Substitutions in an antibody Fv against a CI repressor-type helix-turn-helix protein

Target, a bacteriophage CI repressor helix-turn-helix domain-containing protein from Bacteroidota: MIDFFERLDKYMIYKGLNDNKLSKETGISNGLIGKARKRGSLSGQNISKLINTYQDLSADWLFRGEGEMIKVNEKNDNHIEDKDYVIKLQKKTIEALEDKIKRLEKGKK

Starting Fv: VH: QVQLQESGPGLVKPSETLSLTCTVSGFSVSSYDWHWVRQAPGKGLEWLGVIYSQGYIDYNTPFTSRLTISVDTSKNQFSLKLSSVTAADTAVYYCARDDKGGLDHWGQGTLVTVSS VL: EIVLTQSPDFQSVTPKEKVTITCRASQSVRLFFHWYQQKPDQSPKLLIKHVSESVSGIPSRFSGSGSGTDFTLTINSLEAEDAATYYCQQNFGDNNTFGQGTKLEIK

Predicted structure:
């Protein structure tokens, strides 16, 4: 959805990123970012790289526009101490969002 | 007080290497992204490259074979080397700080003349 | 690469009048676009970042607008000290690029 990339731009401006710096930090190919913006979609593999690199970025805000752009204080994050639990939750969230993106992409046809 | 100051030889012979250092005061060189920009006499601004706070480097495409940017955190400096210079490399060279996308602090600039 | 083309190259302007300078990108740079002022024998100075965001210490008579490929710098009541060369810049693509510059002179 176009709103995803508008929110991604807002996060990038906040963090002082551009496509080159984002590419370097995430491992997402710079050409892929540009193509994703034109296509209006980003692959699940590249979404995973993005979310795993920028752990302060709220996926709910990025995809839904809900809540705050920056996650509640990771410095005082005593409720998310188990790395395995956090990884599992992120994976489930990514899978659900990938399924939603695939439905939206097919609906464009 | 925040200051950026370029230093290096003002005259370089053709085919040799132009070498400049930017000394940073008031900030840690490790905390920001740092750019080199040049301006030929009477001409516009030309971006040369950036070193990111995490150590990654991007070069402007025409310069990728000739340009090296590096950082020395112990001296709070970052540097530029441009090899195989010609008269077309005669310019004022600026170092600049990137704070979230804008180049908000610039050095005073140093003229480098490439001449026999 | 992304080319920025400014218009006009030169403009002779009267104090207290509104001045506009335009910059066109060869492809979309979205919001990754900035304006600089350079007075003779001085370093460039950041005026506007991310199309329209104000910069601390810059007079409010300077404003920016536009999106995508077409951008405008506006000086709302020109002062004599605004005689300078103005550059647009993008940092969206693989290379940062600057426009060729617009020189403002006071009549």
């Amino acid at each position: 959805m176009i709103d995803f990339f508008e929110r991604l731009d807002k996060y990038m401006i906040y963090k002082g990123l551009n496509d080159n710096k984002l590419s370097k930090e995430t491992g997402i190919s710079n050409g892929l970012i540009g193509k994703a913006r034109k296509r209006g979609s980003l692959s699940g593999q590249n979404i995973s790289k993005l979310i795993n690199t920028y752990q302060d970025l709220s996926a709910d805000w990025l995809f839904r526009g809900e809540g705050e752009m920056i996650k509640v204080n990771e410095k005082n994050d005593n409720h998310i101490e188990d790395k395995d639990y956090v990884i599992k939750l992120q994976k489930k969230t990514i899978e659900a969002l990938e399924d939603k993106i695939k439905r939206l992409e097919k609906g464009k046809k | 007080q925040v200051q950026l100051q370029e230093s290096g030889p003002g005259l370089v012979k053709p085919s040799e290497t132009l070498s400049l250092t930017c000394t940073v005061s008031g900030f840690s060189v490790s905390s920001y992204d740092w750019h080199w920009v040049r301006q030929a006499p009477g001409k516009g601004l030309e971006w040369l490259g950036v070193i990111y706070s995490q150590g990654y480097i991007d070069y402007n495409t025409p310069f990728t074979s000739r340009l090296t940017i590096s950082v020395d955190t112990s001296k709070n400096q970052f540097s530029l080397k441009l090899s195989s210079v010609t008269a077309a490399d005669t310019a004022v060279y600026y170092c600049a700080r990137d704070d979230k996308g804008g180049l908000d602090h610039w050095g005073q600039g140093t003229l480098v003349t490439v001449s026999s | 690469e992304i080319v920025l083309t400014q218009s006009p190259d030169f403009q002779s302007v009267t104090p207290k009048e509104k001045v506009t300078i335009t910059c066109r990108a060869s492809q979309s740079v979205r919001l990754f676009f900035h304006w600089y002022q350079q007075k003779p024998d001085q370093s460039p100075k950041l005026l506007i970042k991310h199309v329209s965001e104000s910069v601390s210490g810059i007079p409010s008579r300077f404003s920016g607008s536009g999106s995508g490929t077409d951008f405008t710098l506006t000086i709302n009541s020109l002062e004599a000290e605004d005689a300078a060369t103005y550059y647009c810049q993008q940092n969206f693509g693989d290379n940062n690029t600057f426009g060729q510059g617009t020189k403002l002179e006071i009549k």

The site combines helical residues with a short loop, target G16 to N18. On the light-chain side, VL R30 forms a salt bridge with target D9, while VL L31, VL F32 and VL H50 gather around target I13. CDR-L3 reaches target N18, N20, N30 and R37. The heavy chain meets two lysines, each with an aspartate and a tyrosine: VH D33 and VH Y52 at target K21, and VH D58 and VH Y56 at target K24.

All structures and binding effects described here are predicted by computation, and none has been measured. Numbering runs sequentially along each chain rather than following an antibody scheme. Each mutant is made from, and compared with, the best design so far, called the parent.

1. VL R30→G + VL D94→E. VL R30 lies against target D9 and R37 and pairs its charge with D9. VL D94 hydrogen-bonds to target N30 and, through its backbone, to N20. The pair is predicted to destabilize the complex severely, and no reliable binding pose emerges. Glycine cannot supply the arginine's salt bridge or packing, which is a plausible cause, but this mutant cannot separate the two substitutions.

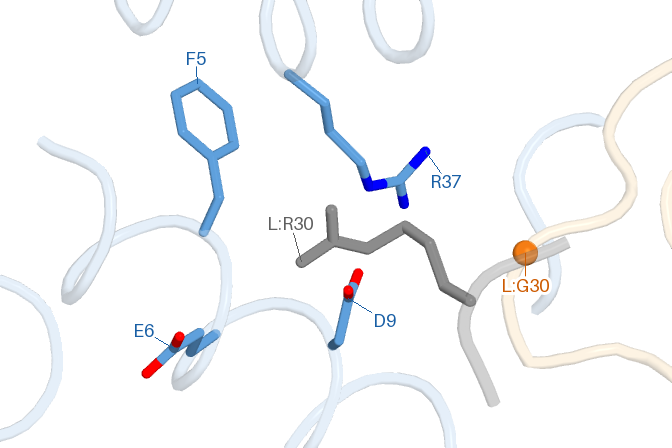
VL R30→G, with the old side chain in gray, the new residue in orange and target F5, E6, D9 and R37 in blue. Only one of the repeated predictions is pictured each time, with dashes for its possible hydrogen bonds; the description keeps to bonds found in a majority of the models.

2. VL R30→H. This time the arginine that bridges to target D9, close to the like charge of R37, changes alone. Strong destabilization is predicted, and the Fv cannot be placed with confidence. Histidine is shorter and mostly uncharged at neutral pH, so it probably fails to replace the salt bridge. Any relief from repulsion with target R37 appears too small to compensate.

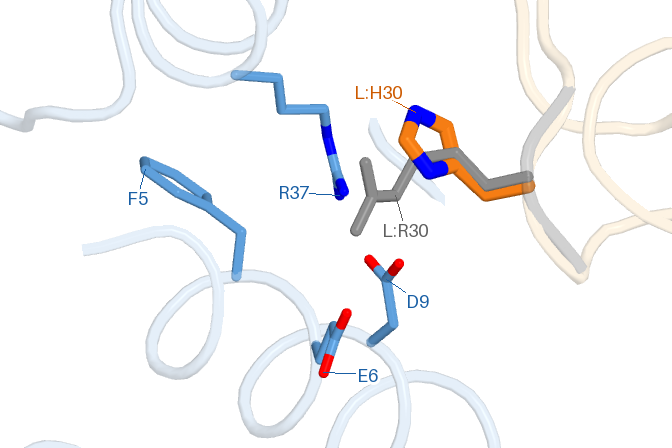
VL R30→H laid onto the parent's pose, with target F5, E6, D9 and R37.

3. VH S53→R. The serine, in CDR-H2, only grazes target K21. Arginine here is predicted to destabilize the complex. Its positive charge ends up near that lysine and the pose shifts, with target N20 losing both its packing against VH D58 and its hydrogen bond to the VL D94 backbone. Charge repulsion is the likely trigger.

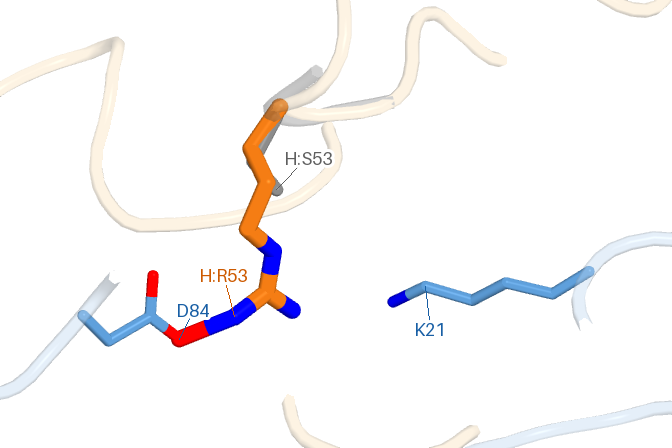
VH S53→R with target K21 and D84, the parent laid onto the mutant's pose.

4. VH D33→G. This CDR-H1 aspartate makes the salt bridge to target K21. The prediction is a much less stable complex, with no dependable pose to inspect. Removing the carboxylate presumably leaves the lysine without its countercharge, and glycine may also loosen the loop.

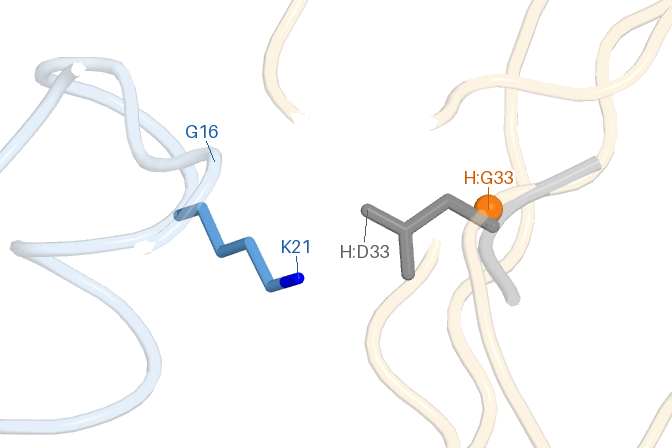
VH D33→G laid onto the parent's pose, with target G16 and K21.

5. VL F92→Y. The CDR-L3 phenylalanine rests against target R37. Tyrosine is predicted to stabilize the complex, and this mutant becomes the parent. The ring still meets R37, while VH D58 stops packing against target N20 and VL D94 loses its hydrogen bond to target N30. A more polar aromatic ring may suit an arginine neighbor, but the contacts themselves do not explain the gain.

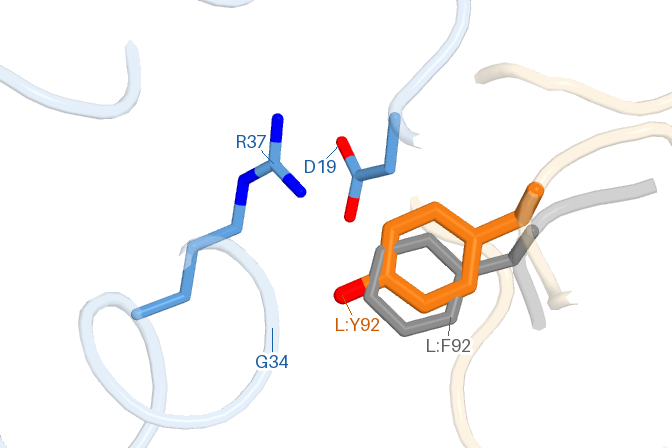
VL F92→Y beside target D19, G34 and R37.

6. VL F32→Y. In the parent, this CDR-L1 ring contacts target D9 and M12. Adding the hydroxyl is predicted to destabilize the complex. The tyrosine lies against target I13 and N18 instead, which suggests that the hydroxyl does not fit where the phenylalanine sits and pushes the ring away from the methionine. The same small chemical change can thus have opposite effects at two positions.

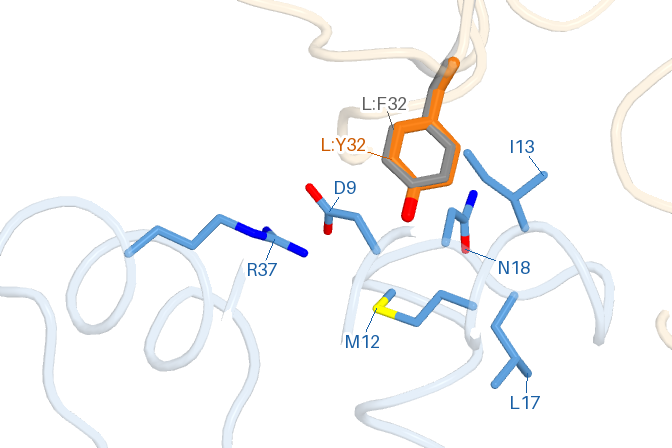
VL F32→Y among target D9, M12, I13 and N18, the parent laid onto the mutant's pose.

7. VL N91→R. The asparagine uses its backbone to hydrogen-bond with target N18. Predicted stability is essentially unchanged, so the parent stays. The arginine makes only glancing contact with N18, and the hydrogen bond is gone. Why that loss costs nothing is not evident from the contacts.

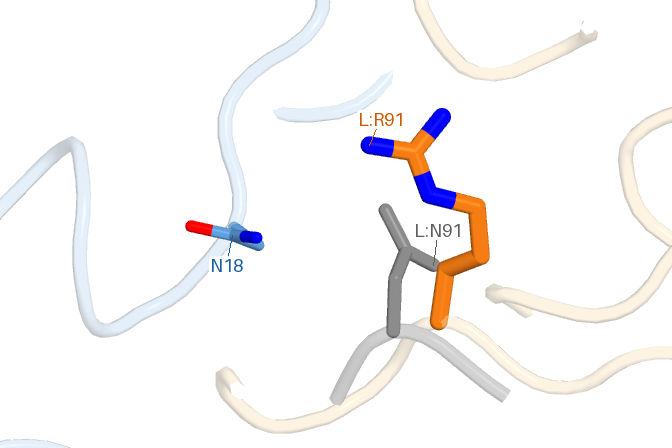
VL N91→R next to target N18.

8. VL N91→D + VL D94→E. These CDR-L3 residues make backbone hydrogen bonds to target N18 and N20, respectively. Together the substitutions are predicted to destabilize the complex greatly, leaving the pose uncertain. An added negative charge and a longer acidic side chain might disturb the loop that presents those backbone groups. VL D94→E also appears in mutant 1, but it is never tested alone, so its share is unknown.

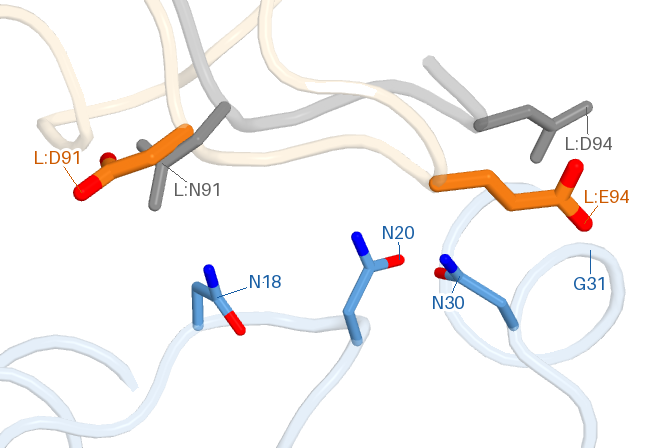
VL N91→D + VL D94→E with target N18, N20, N30 and G31.

9. VH Q54→G + VL N95→D. The glutamine just brushes target E25, and the asparagine has no consistent contact with the target. This combination is predicted to stabilize the complex, and both substitutions pass into the new parent. Neither new residue holds a lasting contact, so the cause is probably indirect. Loop shape could matter, as could extra negative charge facing a site rich in basic residues.

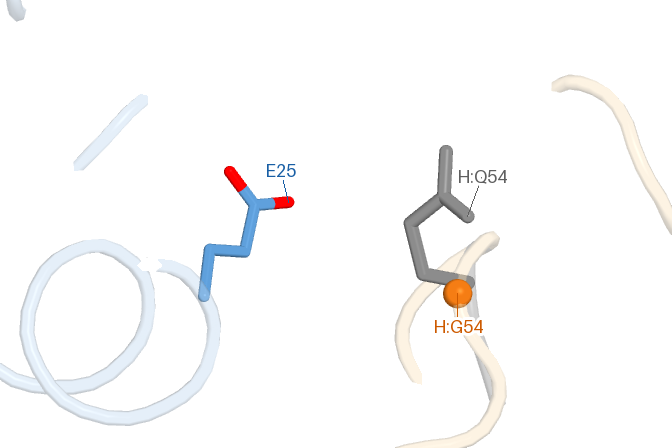
VH Q54→G near target E25.

10. VL D94→L. By now the aspartate's contact is just its backbone hydrogen bond to target N20. With leucine the complex is predicted to be more stable, and the substitution is carried forward. The backbone bond survives, and the new side chain packs against target N30. A likely reading is that an unpaired charge, costly to strip of water, gives way to a nonpolar group that sits more comfortably at the interface.

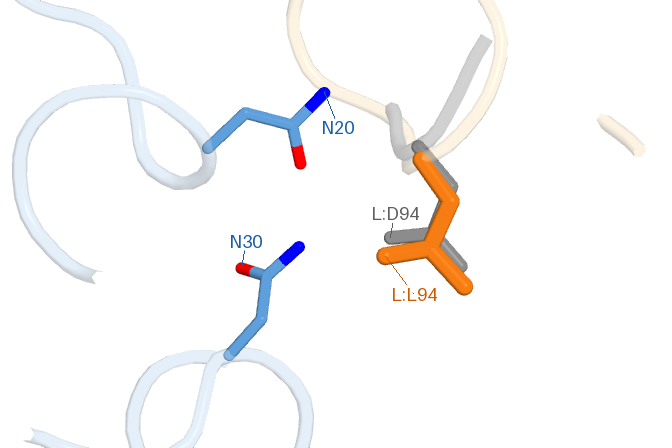
VL D94→L with target N20 and N30.

11. VH Y56→D + VL R30→G. The CDR-H2 tyrosine lies along target K24, and the arginine still touches target R37 and bridges to D9. A large destabilization is predicted, without a trustworthy pose. Aspartate could in principle pair with K24, but it gives up the ring's broad packing surface. Losing the arginine may be enough to account for the result, given mutant 2, so the effect of VH Y56→D remains unknown.

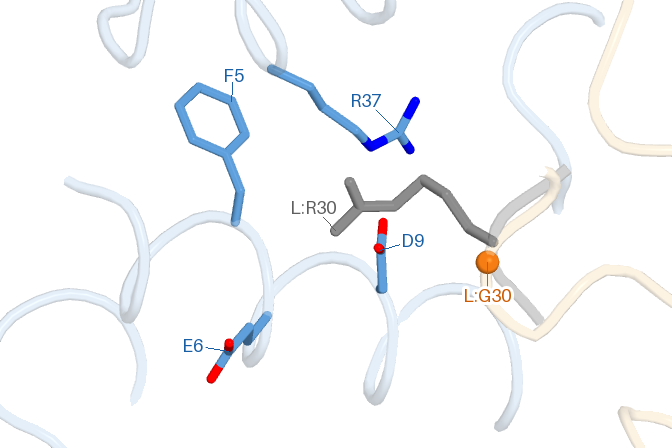
VL R30→G with target F5, E6, D9 and R37.

12. VL N91→Q. The residue whose backbone bonds to target N18 grows by one methylene. This is predicted to destabilize the complex sharply. The bond to N18 remains, but farther away the VH I57 backbone loses a hydrogen bond to target K24, and VH K100 gains contact with target K15. Those changes hint at a subtle rearrangement, yet hardly explain so large a penalty. Size alone cannot be the reason, since arginine is tolerated in mutant 7.

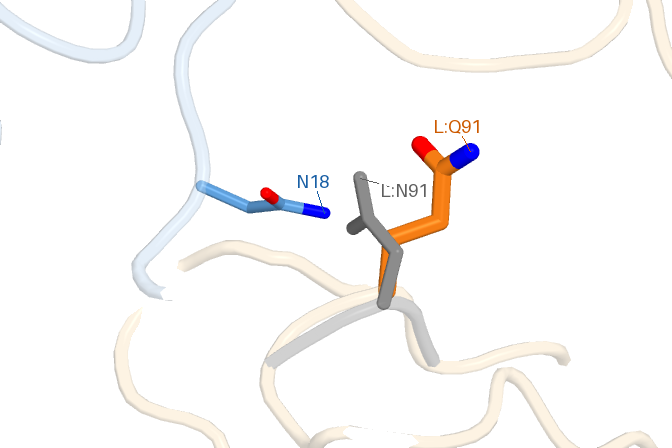
VL N91→Q next to target N18.

13. VL F32→Y + VL L94→S. The phenylalanine now touches target D9, M12 and N18, while the leucine contacts target N30 and bonds to N20 through its backbone. The complex is predicted to be far less stable. The tyrosine again lies against target I13 and N18, adding a hydrogen bond to the backbone of L17. The serine scarcely reaches target N20, and VL Y92 comes off target R37. Both substitutions may contribute, and the new hydrogen bond apparently cannot make up for what is lost.

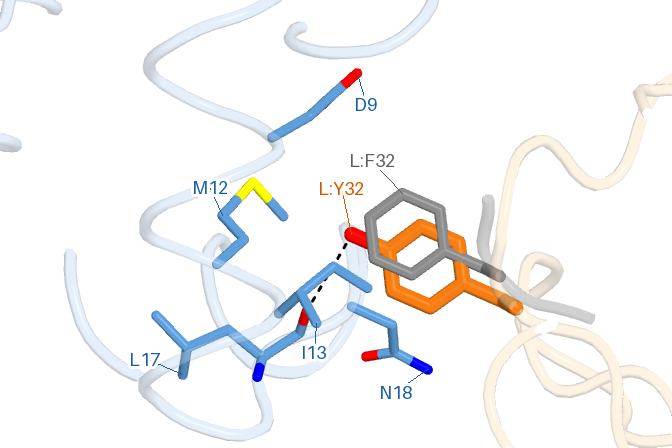
VL F32→Y among target D9, M12, I13, L17 and N18.

14. VL H50→E. This CDR-L2 histidine sits against target I13. Glutamate is predicted to destabilize the complex heavily, and no convincing pose is found. The probable problem is that a flat ring is replaced by a carboxylate beside an isoleucine, which offers a charge nothing in return for lost water.

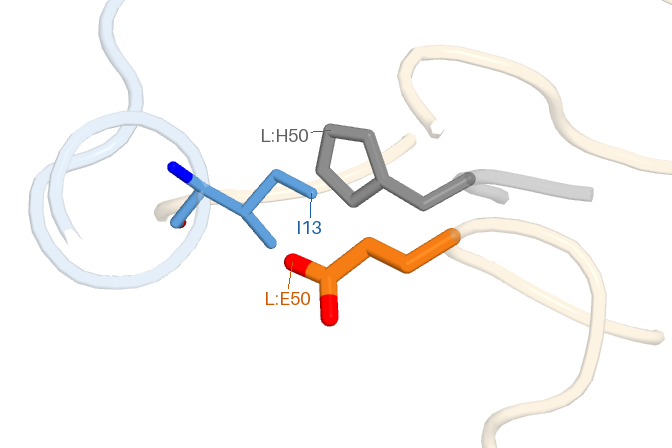
VL H50→E beside target I13.

15. VL L94→T. The leucine provides side-chain contact with target N30 and a backbone bond to N20. Destabilization is predicted for threonine. It keeps the backbone bond but no longer reaches N30. Elsewhere, VH D58 packs against target N20 and VH K100 hydrogen-bonds to the backbone of target Y14. A shorter, more polar, beta-branched side chain seems a poorer fit here, even with those added contacts.

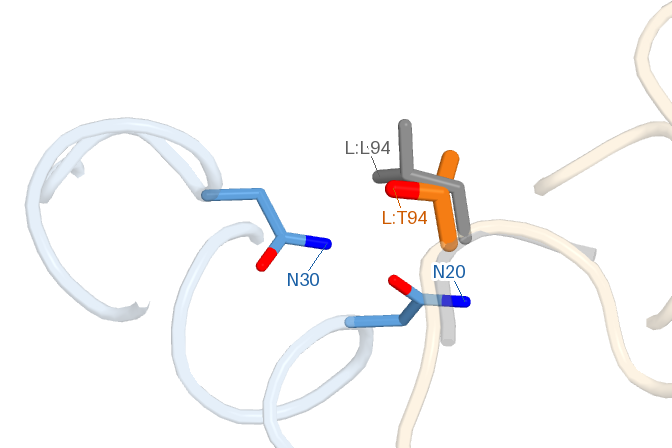
VL L94→T with target N20 and N30.

16. VH S53→Q. The serine at the edge of target K21 is exchanged for a longer, neutral residue. The change is predicted neither to stabilize nor to destabilize the complex appreciably, and the parent is kept. The glutamine finds no regular partner, VH Y52 gains contact with target K24, and VL L94 loses its contact with target N30. Set beside mutant 3, this suggests that arginine's charge matters more than its length.

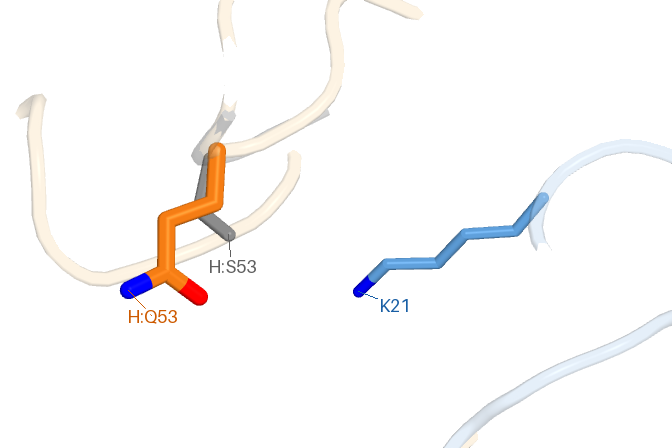
VH S53→Q near target K21.

17. VH G54→Q. The glycine, which has no persistent target contact, reverts to the starting residue. Predicted stability stays about level, so the parent is retained. The glutamine packs against target E25, while VL L94 again loses contact with target N30. Because this reversal makes little difference, VL N95→D is the likelier source of the gain in mutant 9, although the background has since changed.

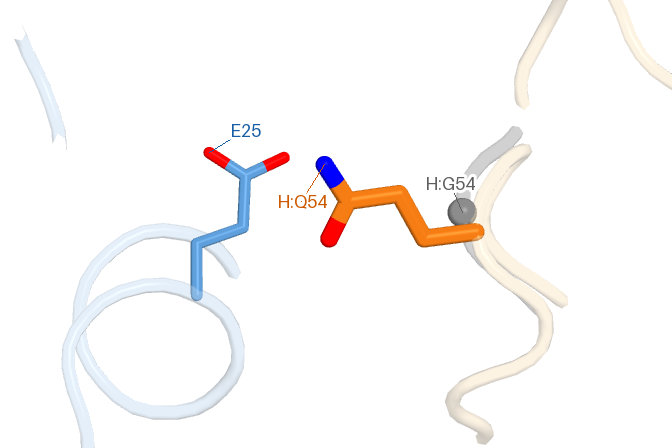
VH G54→Q near target E25.

The best design overall is mutant 10, which carries VH Q54→G + VL F92→Y + VL D94→L + VL N95→D. Relative to the starting Fv, this set is predicted to stabilize the complex by a large margin, and its interface is modelled with confidence.

Its sequence: VH: QVQLQESGPGLVKPSETLSLTCTVSGFSVSSYDWHWVRQAPGKGLEWLGVIYSGGYIDYNTPFTSRLTISVDTSKNQFSLKLSSVTAADTAVYYCARDDKGGLDHWGQGTLVTVSS VL: EIVLTQSPDFQSVTPKEKVTITCRASQSVRLFFHWYQQKPDQSPKLLIKHVSESVSGIPSRFSGSGSGTDFTLTINSLEAEDAATYYCQQNYGLDNTFGQGTKLEIK

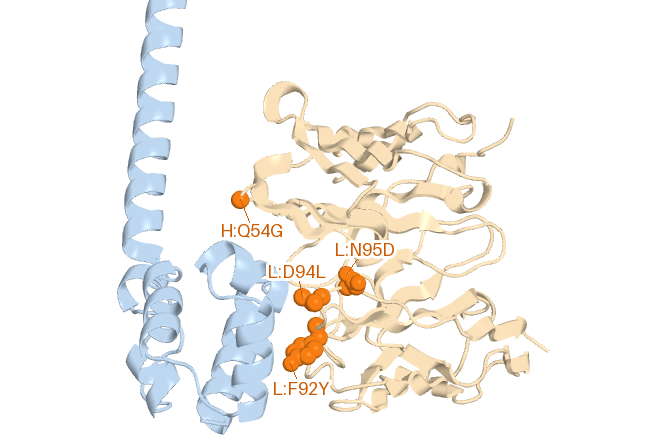
The whole final complex, with the target in pale blue, the Fv in pale orange and the side chains that differ from the start as orange spheres.

So what does this target want from a binder? The predictions favor matched charges at two anchors: a long, positive side chain at VL R30 for target D9, and an acidic one at VH D33 for target K21. They also favor rings at the hydrophobic patch around target M12 and I13, with phenylalanine preferred to tyrosine at VL 32 and histidine to glutamate at VL 50. VH Y52, VH Y56 and VH D58 flank the target lysines in the model, though none is changed on its own.

In CDR-L3, the predictions favor tyrosine at VL 92 against target R37, leucine at VL 94 and, more tentatively, aspartate at VL 95. Leucine does better than aspartate or threonine, but its contact with target N30 cannot be the whole reason, since mutants 16 and 17 lose that contact at no clear cost. This loop meets target N18 and N20 through its backbone, so its shape probably matters as well. Asparagine is the safe choice at VL 91, where arginine is tolerated but glutamine is strongly disfavored.

There is some freedom at VH 53, which accepts serine or glutamine, and at VH 54, which accepts glycine or glutamine. The predictions argue against putting positive charge next to target K21, placing a carboxylate against target I13, or trimming either salt-bridge anchor.